The starting design was an antibody Fv seated against a Cupin 2 conserved barrel domain protein, touching both its strands and its loops. All structures and binding effects described here were predicted by computation, and none was measured.

The target sequence, possibly one domain of the protein: MFYKGEDEGYRQPLAGISQKTLVYGKESLLTEFRLSRGSHLPQHSHPQEQTGYMVSGRMLLSIGSEEFEAERGDSWCIPGGVEHGALILEDSVAVEIFSPIRTDYIP

The starting binder: VH: EVQLVQSGAEVKKPGSSVKVSCKASGYTFTGNGMHWVRQAPGQGLEWIGEILILFNYVKYNQKFKDRATLTVDKSTSTAYMELSSLRSEDTAVYYCARDEGDIGEYYIAVWGQGTLVTVSS VL: DIQMTQSPSSVSASVGDRVTITCKASQSINEFLAWYQQKPGKSPKLLIYKTSTLHSGVPSRFSDSGSGTDFTLTISSLQPEDFATYFCQQLGDDPYTFGGGTKVEIK

The predicted pose of the binder on its target:
Amino acid sequence: MFYKGEDEGYRQPLAGISQKTLVYGKESLLTEFRLSRGSHLPQHSHPQEQTGYMVSGRMLLSIGSEEFEAERGDSWCIPGGVEHGALILEDSVAVEIFSPIRTDYIP
Amino acid sequence: EVQLVQSGAEVKKPGSSVKVSCKASGYTFTGNGMHWVRQAPGQGLEWIGEILILFNYVKYNQKFKDRATLTVDKSTSTAYMELSSLRSEDTAVYYCARDEGDIGEYYIAVWGQGTLVTVSS
Amino acid sequence: DIQMTQSPSSVSASVGDRVTITCKASQSINEFLAWYQQKPGKSPKLLIYKTSTLHSGVPSRFSDSGSGTDFTLTISSLQPEDFATYFCQQLGDDPYTFGGGTKVEIK
């Protein structure tokens, strides 16, 4: 299944954080985050494994007890159940895959 | 079970400083941000700032950034707000408050009991 | 800074009345508005966040509506325990400013 890129269909679950589920199948869900400078994602966890890729920008990413500065080209894997959060240092775009799918992200 | 317990009331002279403590219990201290808010007698609420404990990063209301300092002691799960160069208009109840939630459910629901700071000569 | 203009400053009403409180933001805050109840000598209690989401344990007689700049809190049938001062807070952009408050008095 192929989907065309569009600027419509983003929701804003937090101030400065826009999110759109781009595509999903039986086993995985791909989402894009558009992240404004100065925003943050509170520390949280979920059962789904989360892999991500930094399309542009810069953020601090906390995974478990470790902290990383993510920028264009960087990637990460957050195992299911691991606490994580982010502080957005520059306007950023990241894509993330969840497996199993996050049913709360299905549009 | 989640609790924020603040230090007791203080009486201060103009020009001095005050440091209010806020001890957290019942949750993982570093996972949430801590906000500080004040309320002058008979007045509304005023946001002072927030410390993102996870990143040791402070957002200040510009009005206070030259006089307020937000810190934490992770070993005792305690947040601090220090306000210097006190004036009579700084007389207020000072609250700590914890944010919570994640993507789609961010809110500020857990508040300390408040600390009255009285500034008089 | 985003100014929050709250009205009325006070209202006197009877048990069973419908009470409406408004907040107006000086610029768009999208849906990032919270409402608090505060009783004398007590810290604020969260009622509603992200405009339309009722915090756990809050009675359904409390509701709100709006987006962007204009927001309304409604108490559909006022109860004796609703005597309090009510504040809005915007969480769209720091500093996270509050409205001036509305004191609700029960006749």

Binder residues carry H: for the heavy chain or L: for the light, and target residues have no prefix. Numbering runs sequentially along each chain rather than by an antibody scheme.

In CDR-H2, H:Phe55 lay across a strand surface that included Leu60, Ala86 and Leu87. Around it, H:Leu52 met His40, H:Leu54 met Gln43 and Ser62, H:Tyr57 leaned on Leu87, and H:Lys59 hydrogen-bonded to the Gly38 backbone. CDR-H3 reached Pro13, Leu14, Phe33, Leu41, Pro42 and His44, while the light chain held the target loop from Gln12 to Ala15.

The first variant, H:Y106F, was computed to be unfavorable. H:Tyr106 had rested against Leu14 and Pro42, whereas phenylalanine only grazed Leu14. The two differ by a hydroxyl, which may have helped position the ring, although no hydrogen bond to the target was seen to explain this.

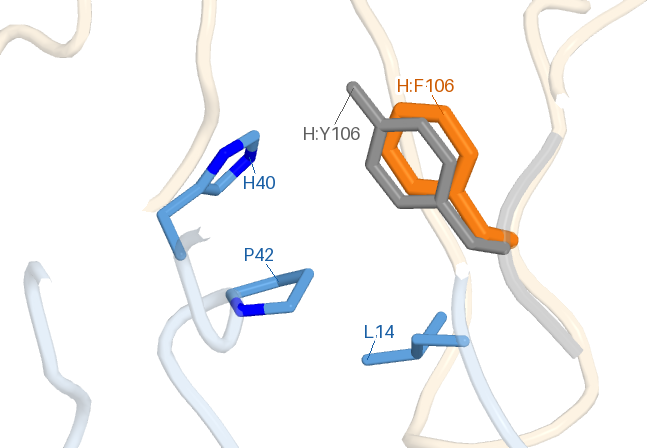
H:Y106F beside Leu14, His40 and Pro42, with the old side chain in gray, the new one in orange and target residues in blue. Each close-up shows one of several predicted models, with close polar atoms joined by dashes; the text goes by what most predictions agree on, which may be fewer bonds.

Next came H:G31S, H:E105S and L:E31D together, and the model judged this variant more likely to bind. H:Ser31 settled against Gln43, which glycine had hardly reached. H:Ser105 brushed Pro13, where glutamate had made no lasting contact, and L:Asp31 gave up a faint touch on Gln12. The fuller contact with Gln43 may have helped, but no edit was isolated. All three were carried forward into the incumbent, the best design so far and the basis for each new comparison.

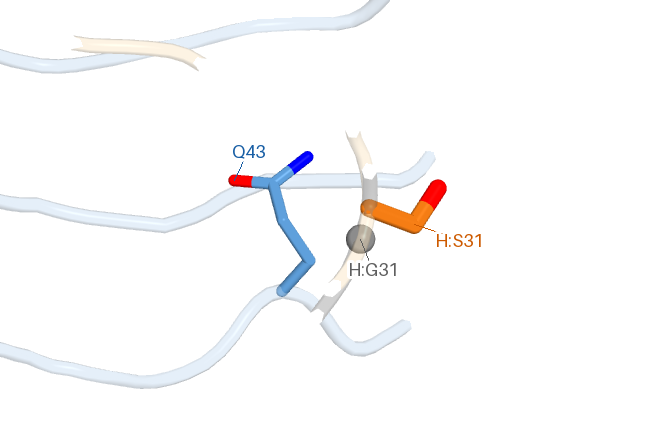
H:G31S shown with the target's Gln43.

Combining H:G104L, L:N30T and L:L91N made binding less likely, by the model. H:Gly104 had shared a backbone hydrogen bond with Pro13; leucine traded it for side-chain contact with Pro13, Asp104 and Tyr105. L:Thr30 lost the hydrogen bond that asparagine had made to Gln12, while L:Asn91, like the leucine before it, only skimmed Ala15. The lost bonds may have outweighed the added packing.

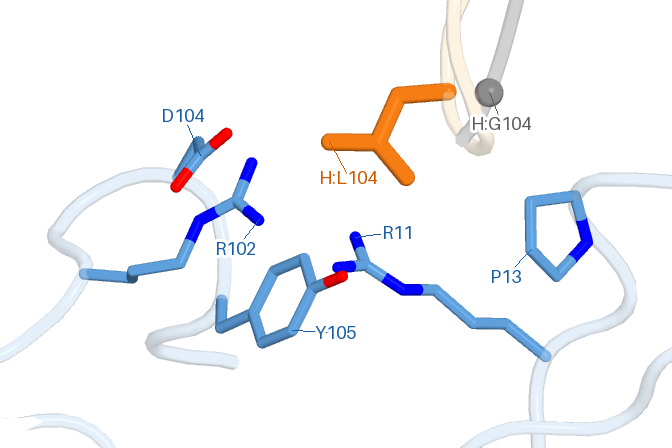
H:G104L among Arg11, Pro13, Arg102, Asp104 and Tyr105 of the target.

On its own, H:D102N was computed to be unfavorable. Aspartate had sat against His44, but asparagine left that contact and made only glancing ones with Leu14 and Pro42. Since these side chains are nearly the same size, the negative charge or its hydrogen-bonding pattern probably mattered here.

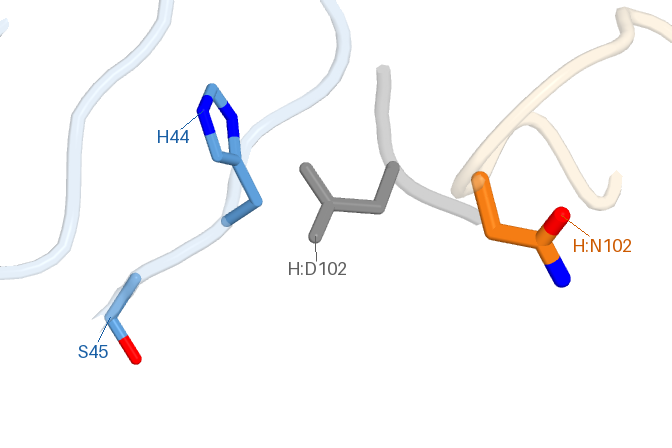
H:D102N next to the target's His44 and Ser45.

A variant carrying H:S31A, H:K59D and L:K50S came out less likely to bind in the model. H:Ala31 formed a backbone hydrogen bond with Gln43, but both lysine positions disengaged. H:Lys59 had been hydrogen-bonded to the Gly38 backbone and to His40, and L:Lys50 had lain against Pro13. Their shorter replacements presumably could not span those gaps, though the cost cannot be divided among the edits.

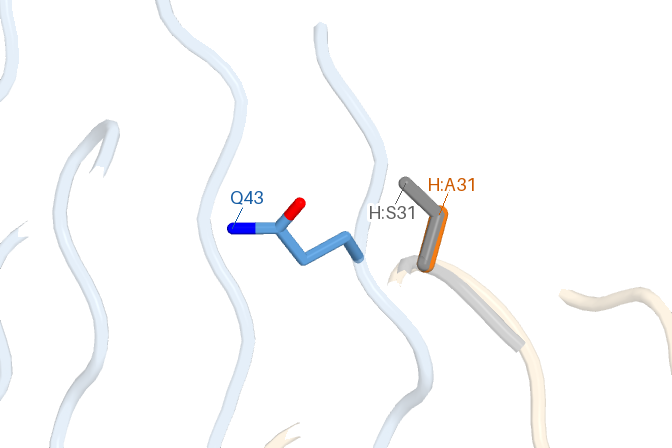
H:S31A alongside the target's Gln43.

The edits H:F55Y, H:Y106D and L:F32N were together computed to be strongly unfavorable. They altered aromatic contacts across the interface: H:Phe55 on the strand surface, H:Tyr106 on Leu14 and Pro42, and L:Phe32 along Gln12 to Ala15. The model could no longer place the binder reliably, so there were no new contacts to interpret. Removing two rings and making another more polar plausibly cost too much nonpolar contact, but no single edit can be blamed.

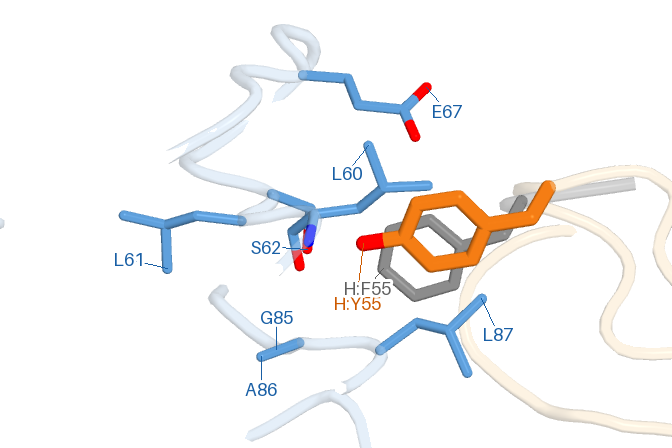
H:F55Y, with the variant laid onto the earlier design's pose, near target residues including Leu60, Ser62, Glu67 and Leu87.

With H:L52S alone, the design became far less likely to bind, by the model. Leucine had pressed against His40, and with serine the whole binding arrangement became uncertain. A small polar side chain cannot cover a histidine ring as leucine does, which suggests that this modest-looking contact, or the leucine's support of CDR-H2, mattered greatly.

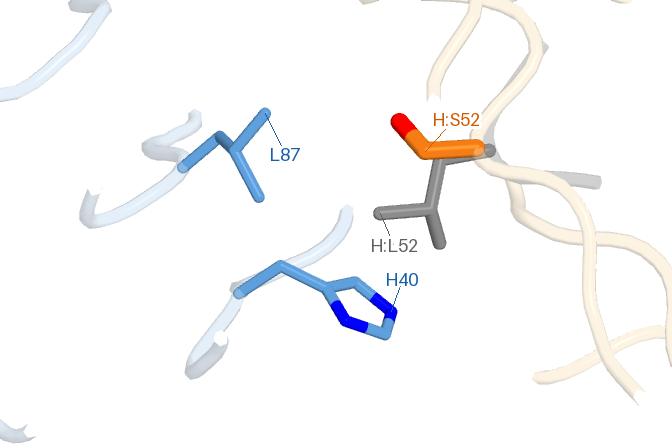
H:L52S with the target's His40 and Leu87.

Then H:G104E was computed to be favorable. Glutamate gave up glycine's backbone bond to Pro13 and formed a salt bridge with Arg11, although it also came near the like-charged Asp104 of the target. Elsewhere, L:Lys50 gained a hydrogen bond to the Pro13 backbone, while H:Ser31 eased off Gln43 and H:Ile103 off Pro13. Glycine was therefore dispensable, and the charge pair, which leucine could not have offered, seems to have repaid the losses. This variant became the incumbent.

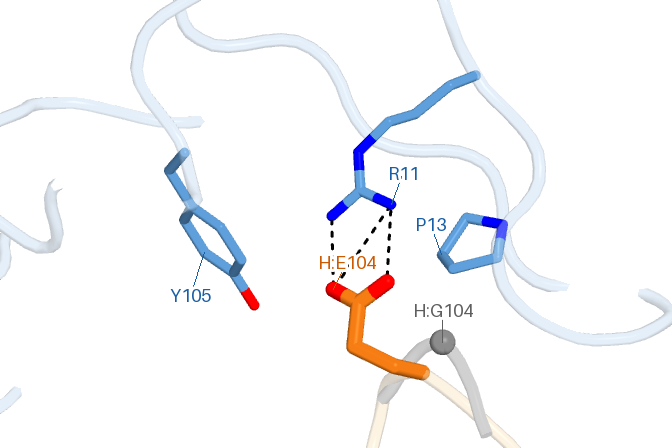
H:G104E near Arg11, Pro13 and Tyr105 of the target.

At the neighboring position, H:I103D made the design more likely to bind, by the model. Isoleucine had made nonpolar contact with Phe33 and Leu41. Aspartate instead lay against His44 and formed a salt bridge with Arg102. This part of the target apparently rewarded a partner for its arginine more than hydrophobic packing, and the edit joined the incumbent.

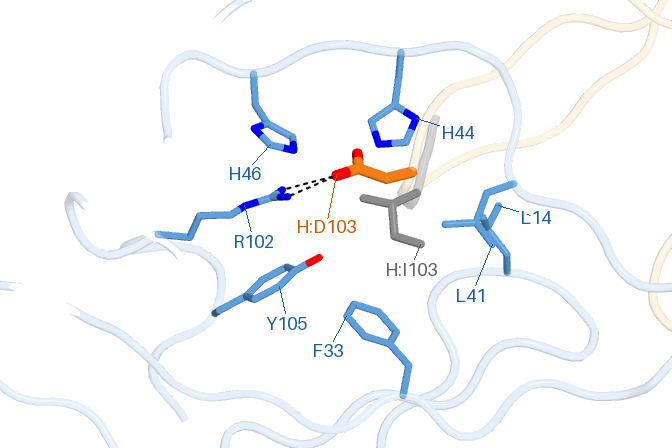
H:I103D among target residues including Phe33, Leu41, His44 and Arg102.

Taken together, H:L54G, H:D102N and H:D103F were computed to be unfavorable. H:Phe103 contacted a broad patch, including Pro13, Ile17, Phe33, Leu41 and Tyr105, but forfeited the bridge to Arg102. H:Gly54 lost the leucine's contact with Gln43, H:Asn102 remained at the fringe as aspartate by then had been, and H:Lys59 gained a hydrogen bond to His40. The lost bridge is a plausible cause, though H:D102N had already been unfavorable alone.

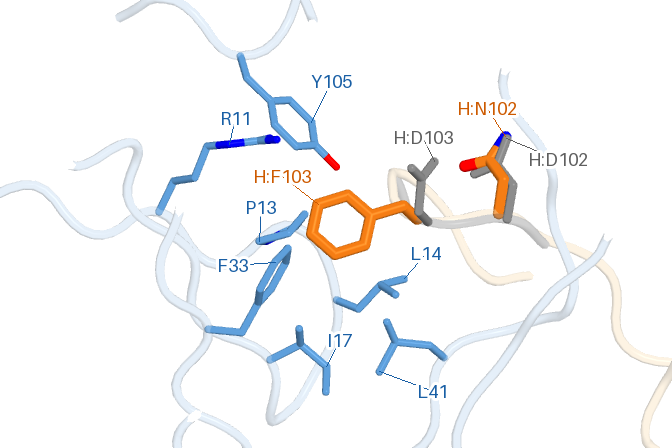
H:D103F and H:D102N with target residues including Pro13, Ile17, Phe33, Leu41 and Tyr105.

The model found H:L52H far less likely to bind than the incumbent. Where leucine had met His40, histidine left the binder without a dependable placement. Both a small polar residue and a larger polar ring had now fared badly here, so the position seemed to need leucine's nonpolar character or its shape, beyond mere bulk.

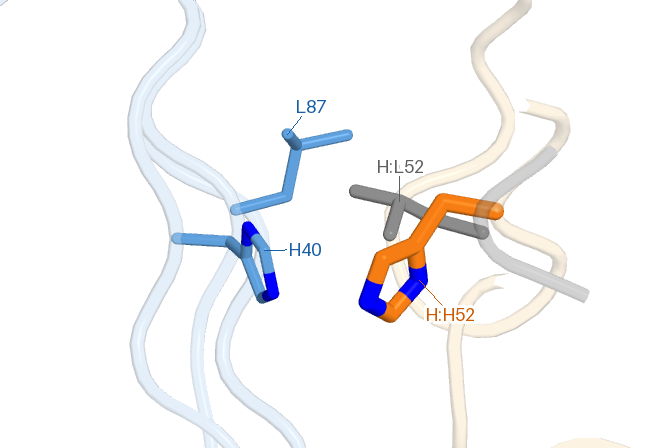
H:L52H near His40 and Leu87, with the variant laid onto the earlier design's pose.

H:Y57N was computed to be about neutral, and the incumbent stayed. Asparagine kept the contact with Leu87 that tyrosine had made, suggesting that the aromatic ring added little there.

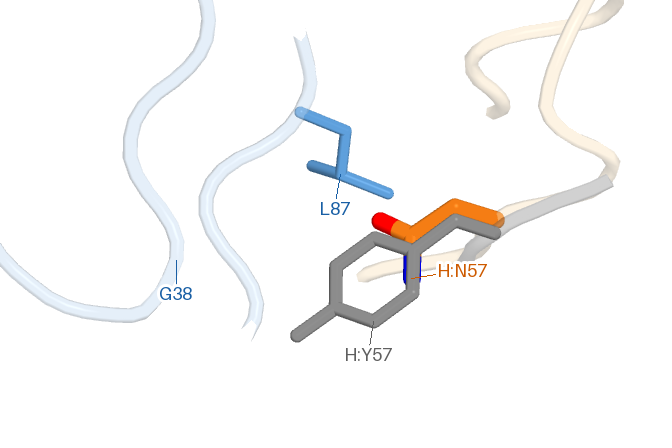
H:Y57N beside the target's Gly38 and Leu87.

For H:S31N, H:Y57L and H:Y106V together, the computed effect was strongly unfavorable. H:Asn31 made fuller contact with Gln43, and H:Leu57 still met Leu87. H:Tyr106, which in this incumbent rested on His40, gave way to a valine that only brushed Leu14 and Pro42. That was the clearest loss, and it fitted the earlier sensitivity at this position, although valine was never tested alone.

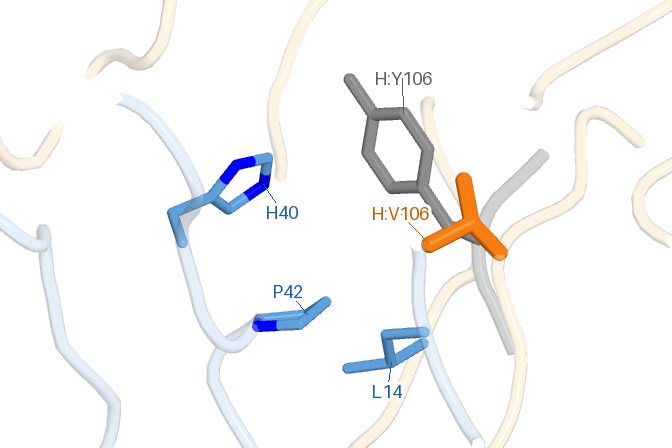
H:Y106V with Leu14, His40 and Pro42 of the target.

H:Y57V left the design about as likely to bind as before, by the model, and was not kept. The small branched side chain reached Leu87 just as tyrosine had, so this contact did not appear to need a large residue.

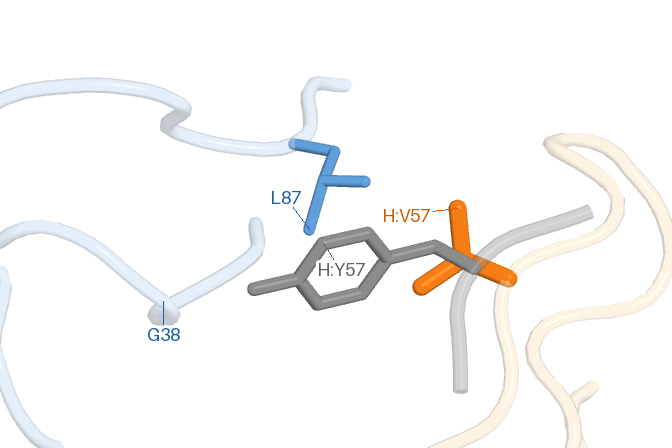
H:Y57V near the target's Gly38 and Leu87.

In the light chain, L:N30Q made little computed difference. Asparagine had hydrogen-bonded to Gln12, and the longer glutamine bonded to that residue's backbone. One amide could apparently stand in for the other, and the incumbent kept its asparagine.

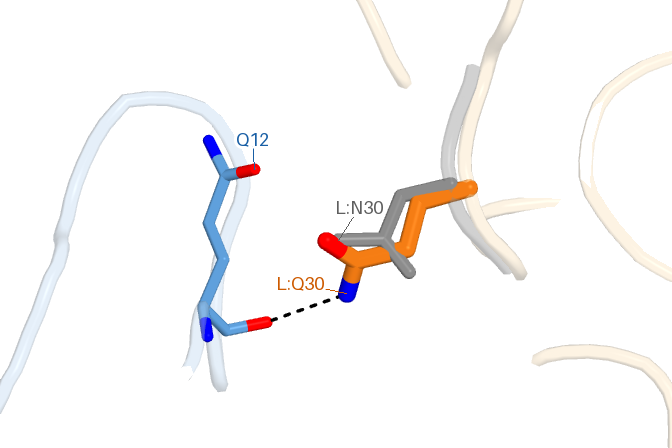
L:N30Q next to the target's Gln12.

The edit H:Y57R was computed to be roughly neutral and was not carried forward. Arginine preserved the contact with Leu87, perhaps through its long nonpolar stem, and H:Leu54 regained contact with Ser62. Neither that contact nor the new charge brought an evident advantage.

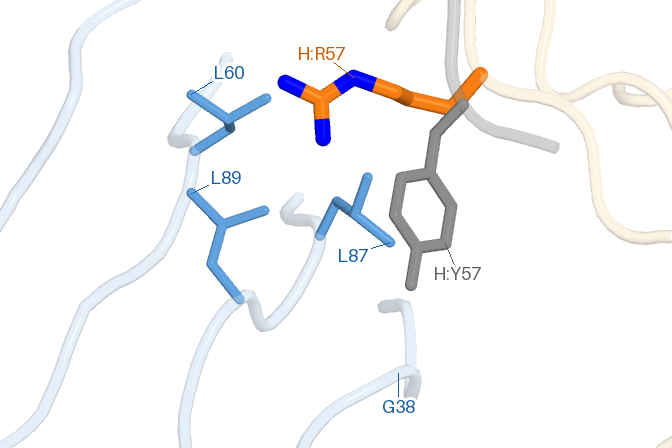
H:Y57R among Gly38, Leu60, Leu87 and Leu89 of the target.

With H:D102M, binding became far less likely, by the model. Methionine fitted against Leu14, Pro42 and His44, which aspartate had only grazed, and H:Ser31, H:Leu54 and H:Phe55 also gained contacts. However, H:Asp103 lost both His44 and its bridge to Arg102, and H:Glu104 lost its bridge to Arg11. The methionine seems to have bought its own packing by drawing CDR-H3 away from the charge pairs.

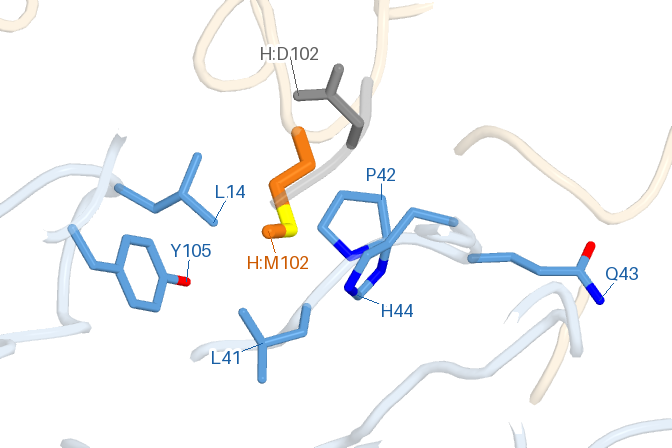
H:D102M with target residues including Leu14, Pro42 and His44.

The best design overall thus carried H:G31S, H:I103D, H:G104E, H:E105S and L:E31D. By the model it was far more likely to bind than the start, and its interface was predicted with confidence.

Its sequence: VH: EVQLVQSGAEVKKPGSSVKVSCKASGYTFTSNGMHWVRQAPGQGLEWIGEILILFNYVKYNQKFKDRATLTVDKSTSTAYMELSSLRSEDTAVYYCARDEGDDESYYIAVWGQGTLVTVSS VL: DIQMTQSPSSVSASVGDRVTITCKASQSINDFLAWYQQKPGKSPKLLIYKTSTLHSGVPSRFSDSGSGTDFTLTISSLQPEDFATYFCQQLGDDPYTFGGGTKVEIK

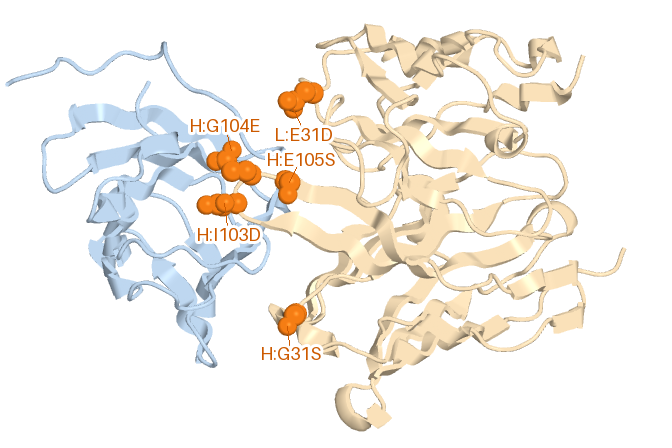
The whole final complex, with the target in pale blue, the binder in pale orange and side chains that differ from the start as orange spheres.

Against this target, the predictions favored an acidic CDR-H3, with H:Asp103 paired to Arg102, H:Glu104 paired to Arg11, and H:Asp102 retained beside them despite its sparse contacts. They also favored H:Leu52 and H:Tyr106 against His40. The rings of H:Phe55 on the strands and L:Phe32 on the Gln12 to Ala15 loop appeared worth keeping, as did the long reach of H:Lys59 and L:Lys50 to the target backbone, though these were only changed in combination. There was freedom at H:Tyr57, where quite different side chains served, and L:Asn30 could be either amide. The changes to avoid were polar replacements for H:Leu52, trimming H:Tyr106, and adding hydrophobic bulk to CDR-H3 at the expense of its salt bridges.